# A nanobody against a Patescibacteria phosphopantetheinyl transferase domain

A protein surface that mixes carboxylates with exposed hydrocarbon poses a double problem. Its nonpolar side chains invite burial, while any charge covered along with them needs a partner to replace lost water. Such a surface is the site here, on a 4'-phosphopantetheinyl transferase domain-containing protein from the Patescibacteria group.

Target sequence: MLGIDLVYLPEFEKKLKTFSLERIFLPHELSQNKSKESLVGIFAAKEAFFKAIGKKEDWLSVWIEKNKYGKPEIKTLLFDNKKIEVSISHAGEYVIAIVMIND

Starting nanobody: QVQLVESGGGSVQAGGSLRLSCAASGYTYSIYAMAWFRQAPGKGDERVAVIYIKRGSTNYADSVKGRFTISQDNAKNTVYLQMNSLKPEDTALYYCASLYTGSSGRPILNWGQGTQVTVSS

The two are predicted to dock like this:
């Protein structure tokens, strides 16, 4: 399963006017990511994850942790028997995330 | 850490109903979500239902939609799984999970030991 999401930072900021940060992010995501650029990366990764599984669920069903090397990893409430890979890239006011999910 | 205790499993005829309970106890943490999973012999784990505690929103596996209902009693830190119109394929070990923030600030997905549900034809 494969998902990709492209997010324009000003549009993400508009979304934050209608949603509190706690609806999208767990507390560790907020405490470890102080810039809008890092938060939009996490948001794009969550949206790419939902595109990969082919349905939308609550944003809190998926969260990002960093391994001991600082590489982002996706965790989820939806399953625990699949391999999830993520990559996030930033350029100007855009962020792109790709998520691949394999059995 | 949060401790989870499931109850309400047992044997029932096809078409019957059961109600499972999952009580959370231990330190008073902010729990963000509680979920029910099941594992049948020779099959992988399936998340059957989830409730997001603060907003009360729910989601279900397609295999149980319309038959199972997850609910919460926040005064008791307990979630329930009402299982109606049970089928033999619903036979599994049912266990609950909680997502909360531990003392380290890390998210913890914690698991109960489970309760057996057996549905006979």
């Amino acid at each position: 399963m494969l998902g990709i999401d492209l997010v324009y930072l000003p549009e993400f900021e508009k979304k934050l006017k209608t949603f509190s940060l706690e609806r999208i992010f767990l507390p560790h995501e907020l405490s470890q990511n102080k810039s809008k650029e890092s938060l939009v990366g996490i948001f794009a990764a969550k949206e790419a994850f939902f595109k990969a599984i082919g349905k939308k669920e609550d944003w809190l069903s998926v969260w990002i942790e960093k391994n001991k090397y600082g590489k982002p990893e996706i965790k989820t409430l939806l399953f625990d028997n699949k391999k999830i890979e993520v990559s996030i890239s930033h350029a100007g006011e855009y962020v792109i995330a790709i998520v691949m999910i394999n059995d | 850490q949060v401790q989870l205790v499931e109850s309400g499993g047992g044997s029932v005829q096809a078409g019957g109903s059961l109600r499972l309970s999952c009580a959370a106890s231990g330190y008073t943490y902010s729990i963000y979500a509680m979920a029910w999973f099941r594992q049948a012999p020779g099959k992988g784990d399936e998340r059957v239902a989830v409730i997001y505690i603060k907003r009360g929103s729910t989601n279900y596996a397609d295999s149980v939609k319309g038959r199972f209902t997850i609910s919460q009693d926040n005064a008791k830190n307990t979630v329930y799984l009402q299982m109606n119109s049970l089928k033999p394929e619903d036979t599994a070990l049912y266990y609950c999970a909680s997502l909360y923030t531990g003392s380290s600030g890390r998210p913890i997905l914690n698991w109960g030991q489970g309760t057996q549900v057996t549905v006979s034809s």

Every structure and outcome here is a computational prediction, with no binding measurement behind it. Numbering is sequential along each chain and follows no antibody scheme.

The target presents a helical patch at P27 and H28 beside L26, an acidic loop at E57 and D58, and nonpolar groups at W63 and L77. The nanobody meets these with its three binding loops (CDR1 to CDR3) and part of its framework. Each design is compared with its parent, the best sequence so far. Substitutions are always in the nanobody.

## N59W+L99F+P107Y

In CDR2, N59 rests against target E57. In CDR3, L99 touches target W63 and L77, and P107 meets H28, W63 and E65. The combination is predicted to be severely damaging. No reliable binding arrangement emerges; the aromatic rings may crowd the interface, but none can be blamed individually.

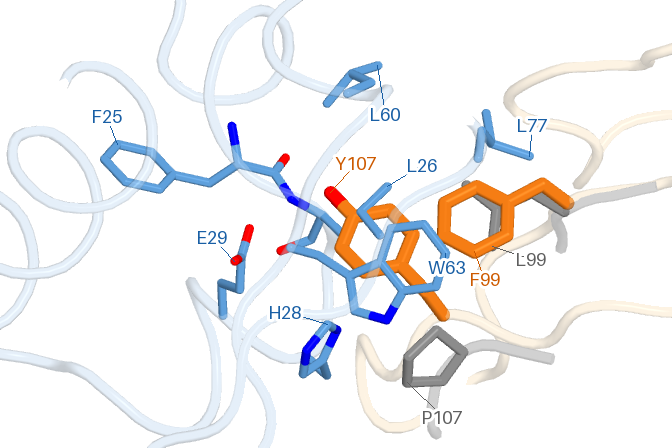
P107Y and L99F overlaid on the parent's pose near target H28, W63 and L77, with old side chains gray, new ones orange and target residues blue. Only one of the repeated predictions is pictured each time, with dashes for its possible hydrogen bonds; the description keeps to bonds found in a majority of the models.

## R55Y+G105D+L109F

CDR2's R55 forms a salt bridge with target D58 while lying near the like-charged R23. In CDR3, G105 grazes target H28 and L109 touches L77. Heavy damage is predicted, and the nanobody cannot be placed with confidence. Losing the salt bridge is one possible cause.

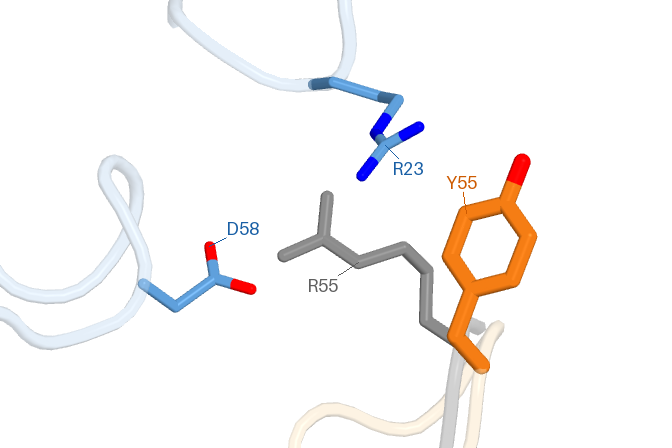
R55Y overlaid on the parent's pose, with target R23 and D58.

## L99I+T101I+L109F

These CDR3 substitutions replace L99 and L109, both against target L77, and T101, which brushes P27. The design is predicted to be very damaging and has no dependable pose. All the new side chains are nonpolar, suggesting that hydrophobicity cannot stand in for shape.

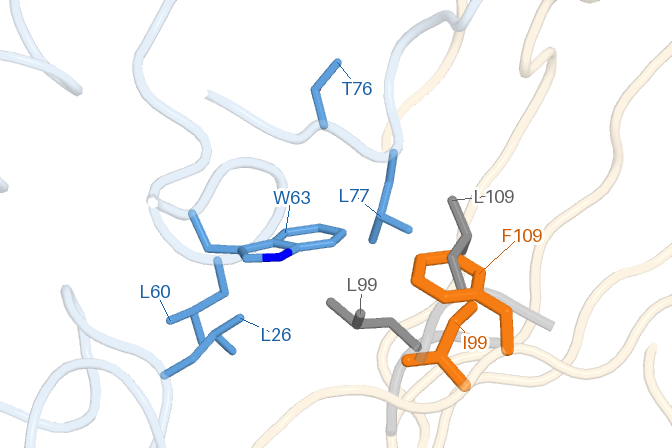
L99I and L109F with target W63, T76 and L77.

## Y52F+R55S+P107A

CDR2's Y52 hydrogen-bonds to target E57 and lies against D58 and S61; R55 pairs with D58, and P107 touches W63. Trimming them together is predicted to be strongly damaging, leaving the pose uncertain. A hydroxyl, a charge and a ring disappear at once, so their costs cannot be separated.

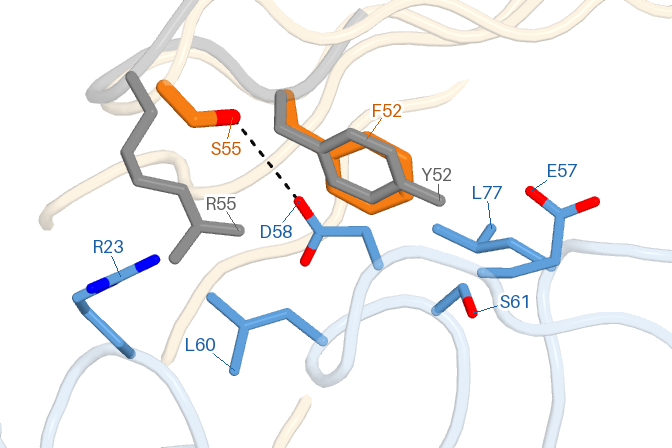
Y52F and R55S with target R23, E57, D58 and S61.

## S57Y

S57 in CDR2 makes only glancing contact with target D58. Tyrosine here is predicted to be damaging. The ring reaches target R23 and framework F37 gains L77, but nanobody Y52 trades its hydrogen bond to E57 for one to the S61 backbone. The rearrangement apparently costs more than it returns.

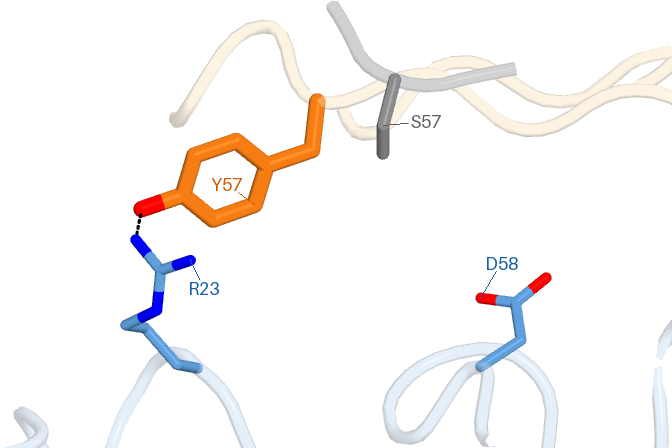
S57Y with target R23 and D58.

## A33P

A33 in CDR1 lightly touches target L77. The prediction for proline is severe damage, with no trustworthy complex. Proline removes a backbone NH and restricts the chain, which may distort the neighboring binding surface.

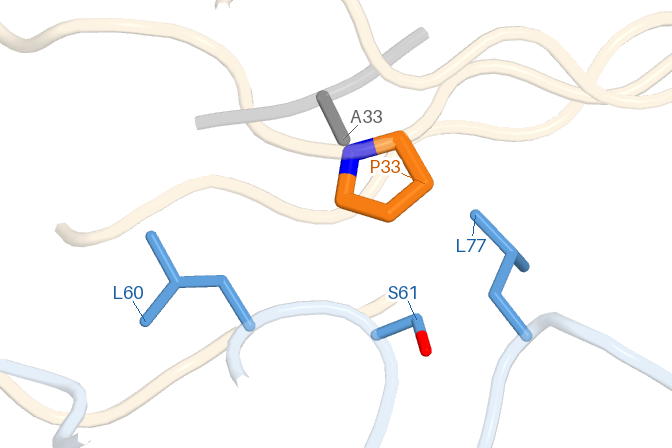
A33P with target L60, S61 and L77.

## Y52N

Y52 lies along target E57, D58 and S61, hydrogen-bonding to E57. Asparagine is predicted to be highly damaging, and no clear pose remains. It can still donate hydrogen bonds, but probably lacks the necessary reach and surface.

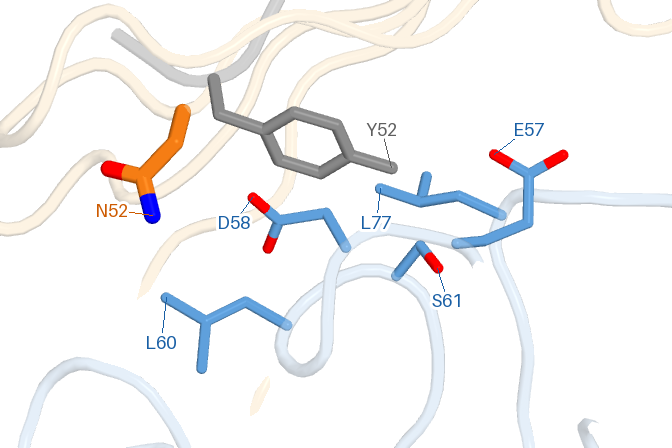
Y52N with target E57, D58 and S61.

## Y32S+R55G+N59R

CDR1's Y32 covers target L26 and P27, R55 pairs with D58, and N59 touches E57. Together the substitutions are predicted to be deeply damaging. Placement becomes unreliable, perhaps because the ring and salt bridge are gone; the new arginine's own effect is hidden.

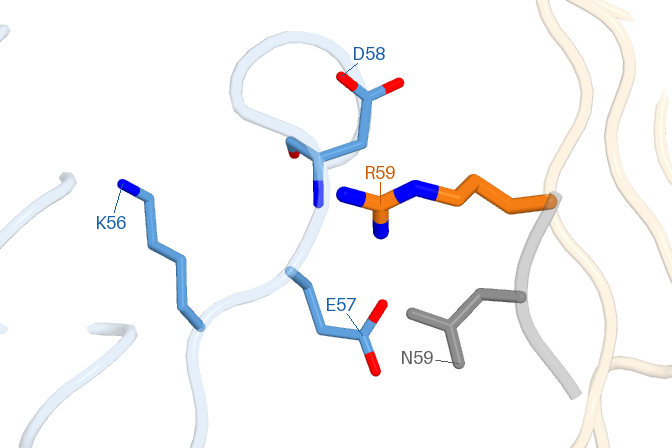
N59R with target K56, E57 and D58.

## Y52I

Isoleucine replaces the tyrosine that meets target E57, D58 and S61. This is predicted to be severely damaging, without a credible pose. Taken with asparagine, it suggests that neither polarity nor nonpolar bulk alone replaces a flat ring with a hydroxyl tip.

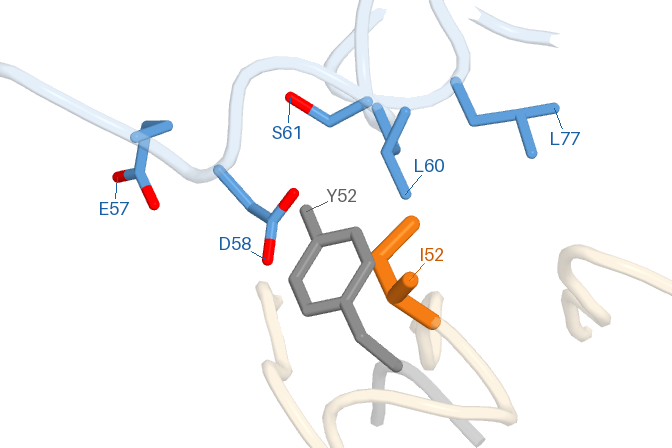
Y52I with target E57, D58 and S61.

## V50K

V50 in CDR2 sits against target L77. Lysine is predicted to do major damage, leaving the binding arrangement unresolved. Despite the acids nearby, burying a charge beside leucine is probably expensive.

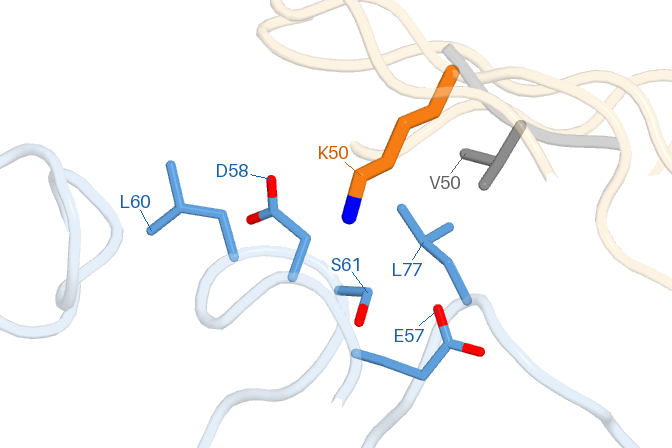
V50K with target E57, D58 and L77.

## G102D

G102 in CDR3 has no persistent target contact. Aspartate is predicted to be tolerated, with essentially no change. It also stays clear of the target, presumably in solvent, while nanobody T101 settles against P27. The starting sequence remains the parent.

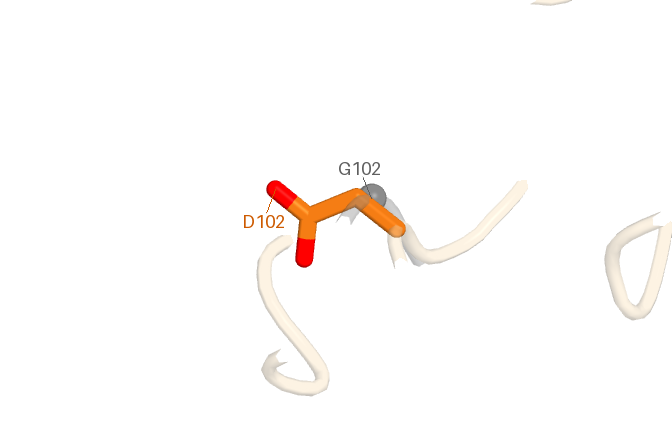
G102D, with no target residue near enough to draw.

## R55T+T101V+P107L

R55 pairs with target D58, T101 skims P27, and P107 meets H28, W63 and E65. The set is predicted to be very damaging and gives no secure pose. Losing the charge pair or proline's loop constraint could each contribute.

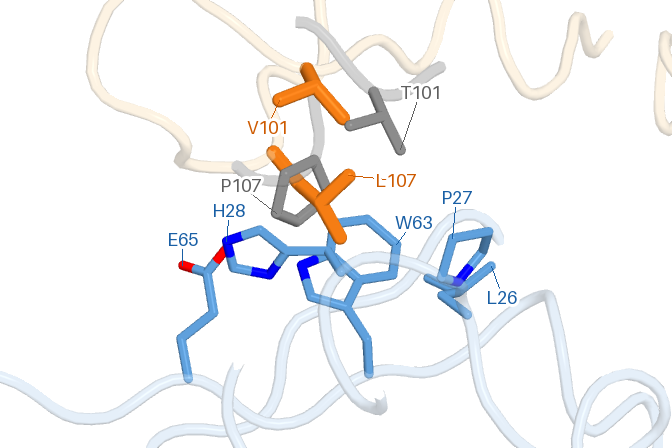
P107L and T101V with target P27, H28, W63 and E65.

## N59Y

N59 lies against target E57. Tyrosine alone is predicted to be strongly damaging. No convincing complex forms, possibly because a broad, rigid ring fits poorly beside the acidic loop.

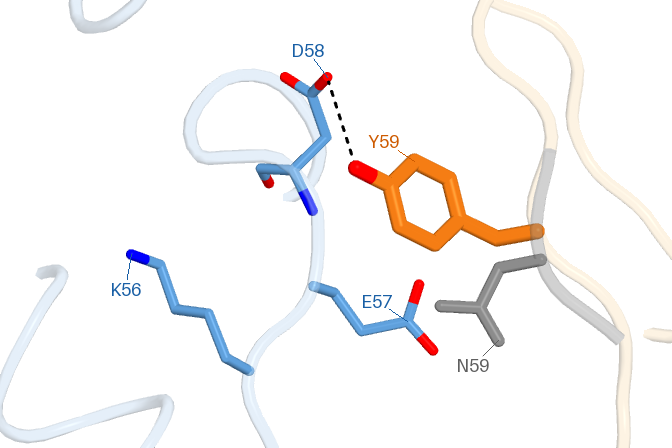
N59Y with target K56, E57 and D58.

## S57Y+T101Y+G105L

S57, T101 and G105 only graze target D58, P27 and H28, respectively. Enlarging them together is predicted to be strongly advantageous, and this design becomes the parent.

Y101 and L105 both cover target P27 and H28, and Y101 hydrogen-bonds to H28; Y57 merely brushes R23. Framework R47 moves its salt bridge from target E57 to D58, and nanobody D45 escapes its like-charge contact with D80. Since S57Y alone is damaging, the CDR3 pair probably supplies the gain by burying the helical patch, although their shares are not isolated.

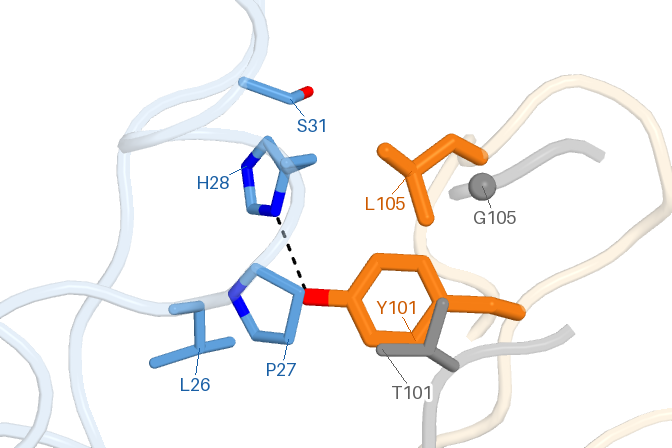
T101Y and G105L with target L26, P27, H28 and S31.

## Y32R+Y101D+P107E

Y32 covers target L26 and P27, Y101 engages P27 and H28, and P107 touches H28, W63 and E65. Charging these positions is predicted to be severely damaging, with no reliable pose. Charges likely suit this ring-rich surface poorly, and E107 may repel target E65.

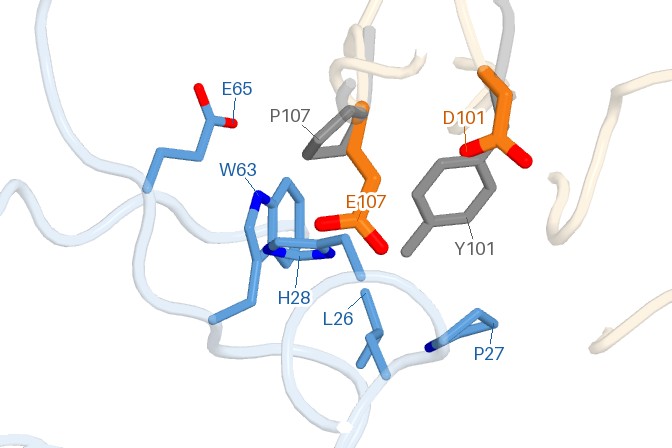
P107E and Y101D overlaid on the parent's pose, with target P27, H28, W63 and E65.

## Y32R

Here only the tyrosine over target L26 and P27 changes. Large damage is predicted. Arginine keeps just a faint contact with P27, and nanobody L105 loses P27 too. A new hydrogen bond from Y57 to target R23 does not compensate, suggesting that this nonpolar patch needs the ring's cover.

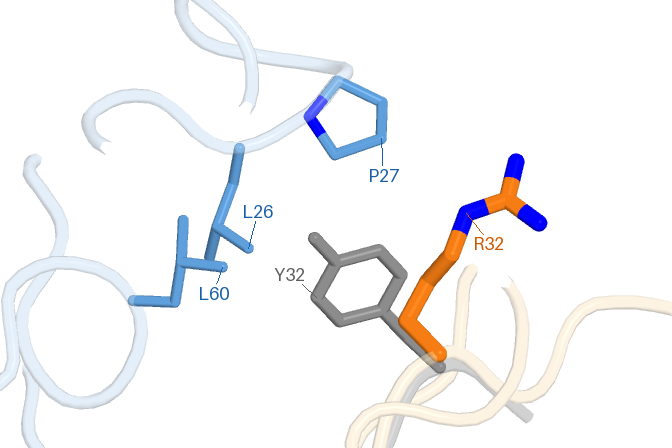
Y32R with target L26, P27 and L60.

## L99F

In this parent, L99 rests on target W63. Phenylalanine is predicted to be highly damaging. It reaches L26 and L77 as well, but nanobody A35 loses L77, and hydrogen bonds from R47 to the L77 backbone and from Y52 to D58 vanish. The larger ring may wedge neighboring contacts apart.

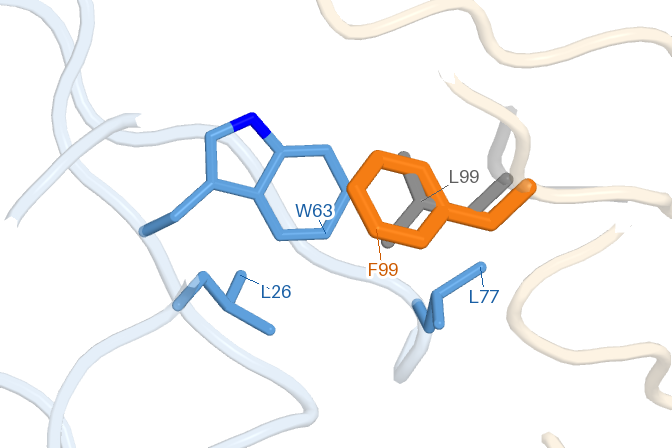
L99F with target L26, W63 and L77.

## N59R

N59 now hydrogen-bonds to target D58. Arginine is predicted to be advantageous, and the design becomes the parent. R59 lies against D58, nanobody Y57 gains L60, and L99 gains L26, although R47 and Y52 lose some hydrogen bonds. No salt bridge from R59 appears, but a flexible cation plausibly suits the acidic loop better than the rigid aromatics tried earlier.

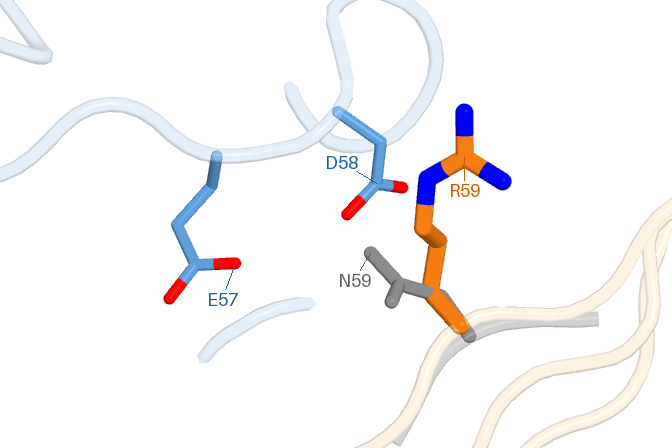
N59R with target E57 and D58.

## L105S

L105 covers target P27 and H28. Serine is predicted to be damaging and is not kept. It hydrogen-bonds to target Q32 but gives up leucine's contacts, while nanobody Y57 loses L60 and L99 loses L26. Nonpolar cover seems worth more here than the hydrogen bond.

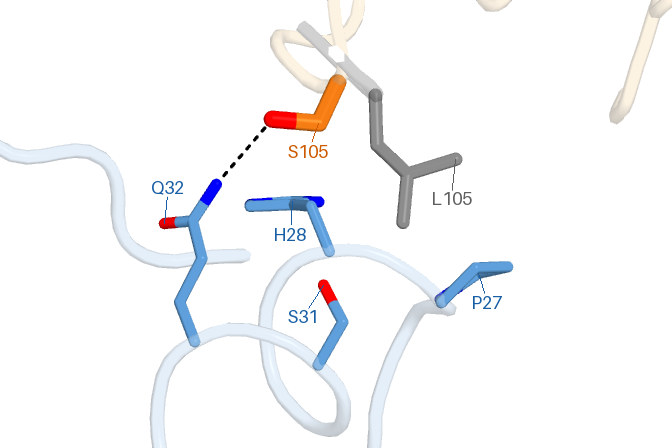
L105S with target P27, H28, S31 and Q32.

## What this target wants from a binder

The best design overall carries S57Y+N59R+T101Y+G105L. It has a confidently modelled interface and is predicted to be far better than the start.

Final nanobody: QVQLVESGGGSVQAGGSLRLSCAASGYTYSIYAMAWFRQAPGKGDERVAVIYIKRGYTRYADSVKGRFTISQDNAKNTVYLQMNSLKPEDTALYYCASLYYGSSLRPILNWGQGTQVTVSS

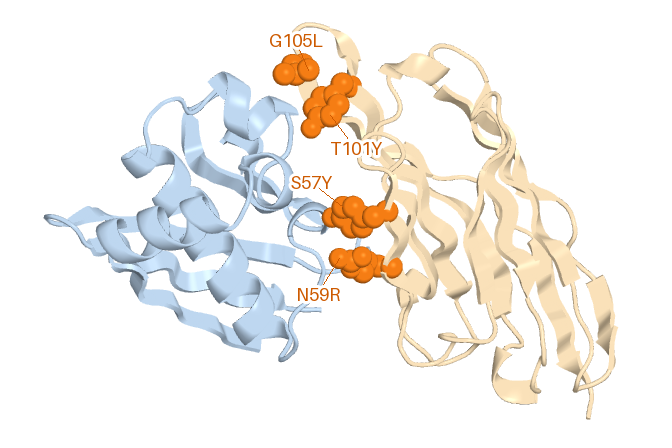
The final complex, with the target pale blue, the nanobody pale orange and side chains that differ from the start as orange spheres.

Over target L26, P27 and H28, the predictions favor aromatic and aliphatic cover from nanobody Y32, Y101 and L105. At the acidic loop they favor tyrosine at nanobody position 52 and arginine at 59, alongside R47, which forms salt bridges with target E57 and D58. Y57 touches target L60, but has no demonstrated benefit of its own.

Around target W63 and L77, the modelled fit uses leucines at nanobody positions 99 and 109, with A35 and F37 against L77. R55 and P107 are sensible to retain, although they are replaced only in combinations.

The predictions disfavor charge at nanobody positions 32 and 50, proline at 33, aromatic rings at 59 and 99, and smaller side chains at 52 and 105. They favor filling out weak contacts at the helical patch while preserving the close fit around W63 and L77.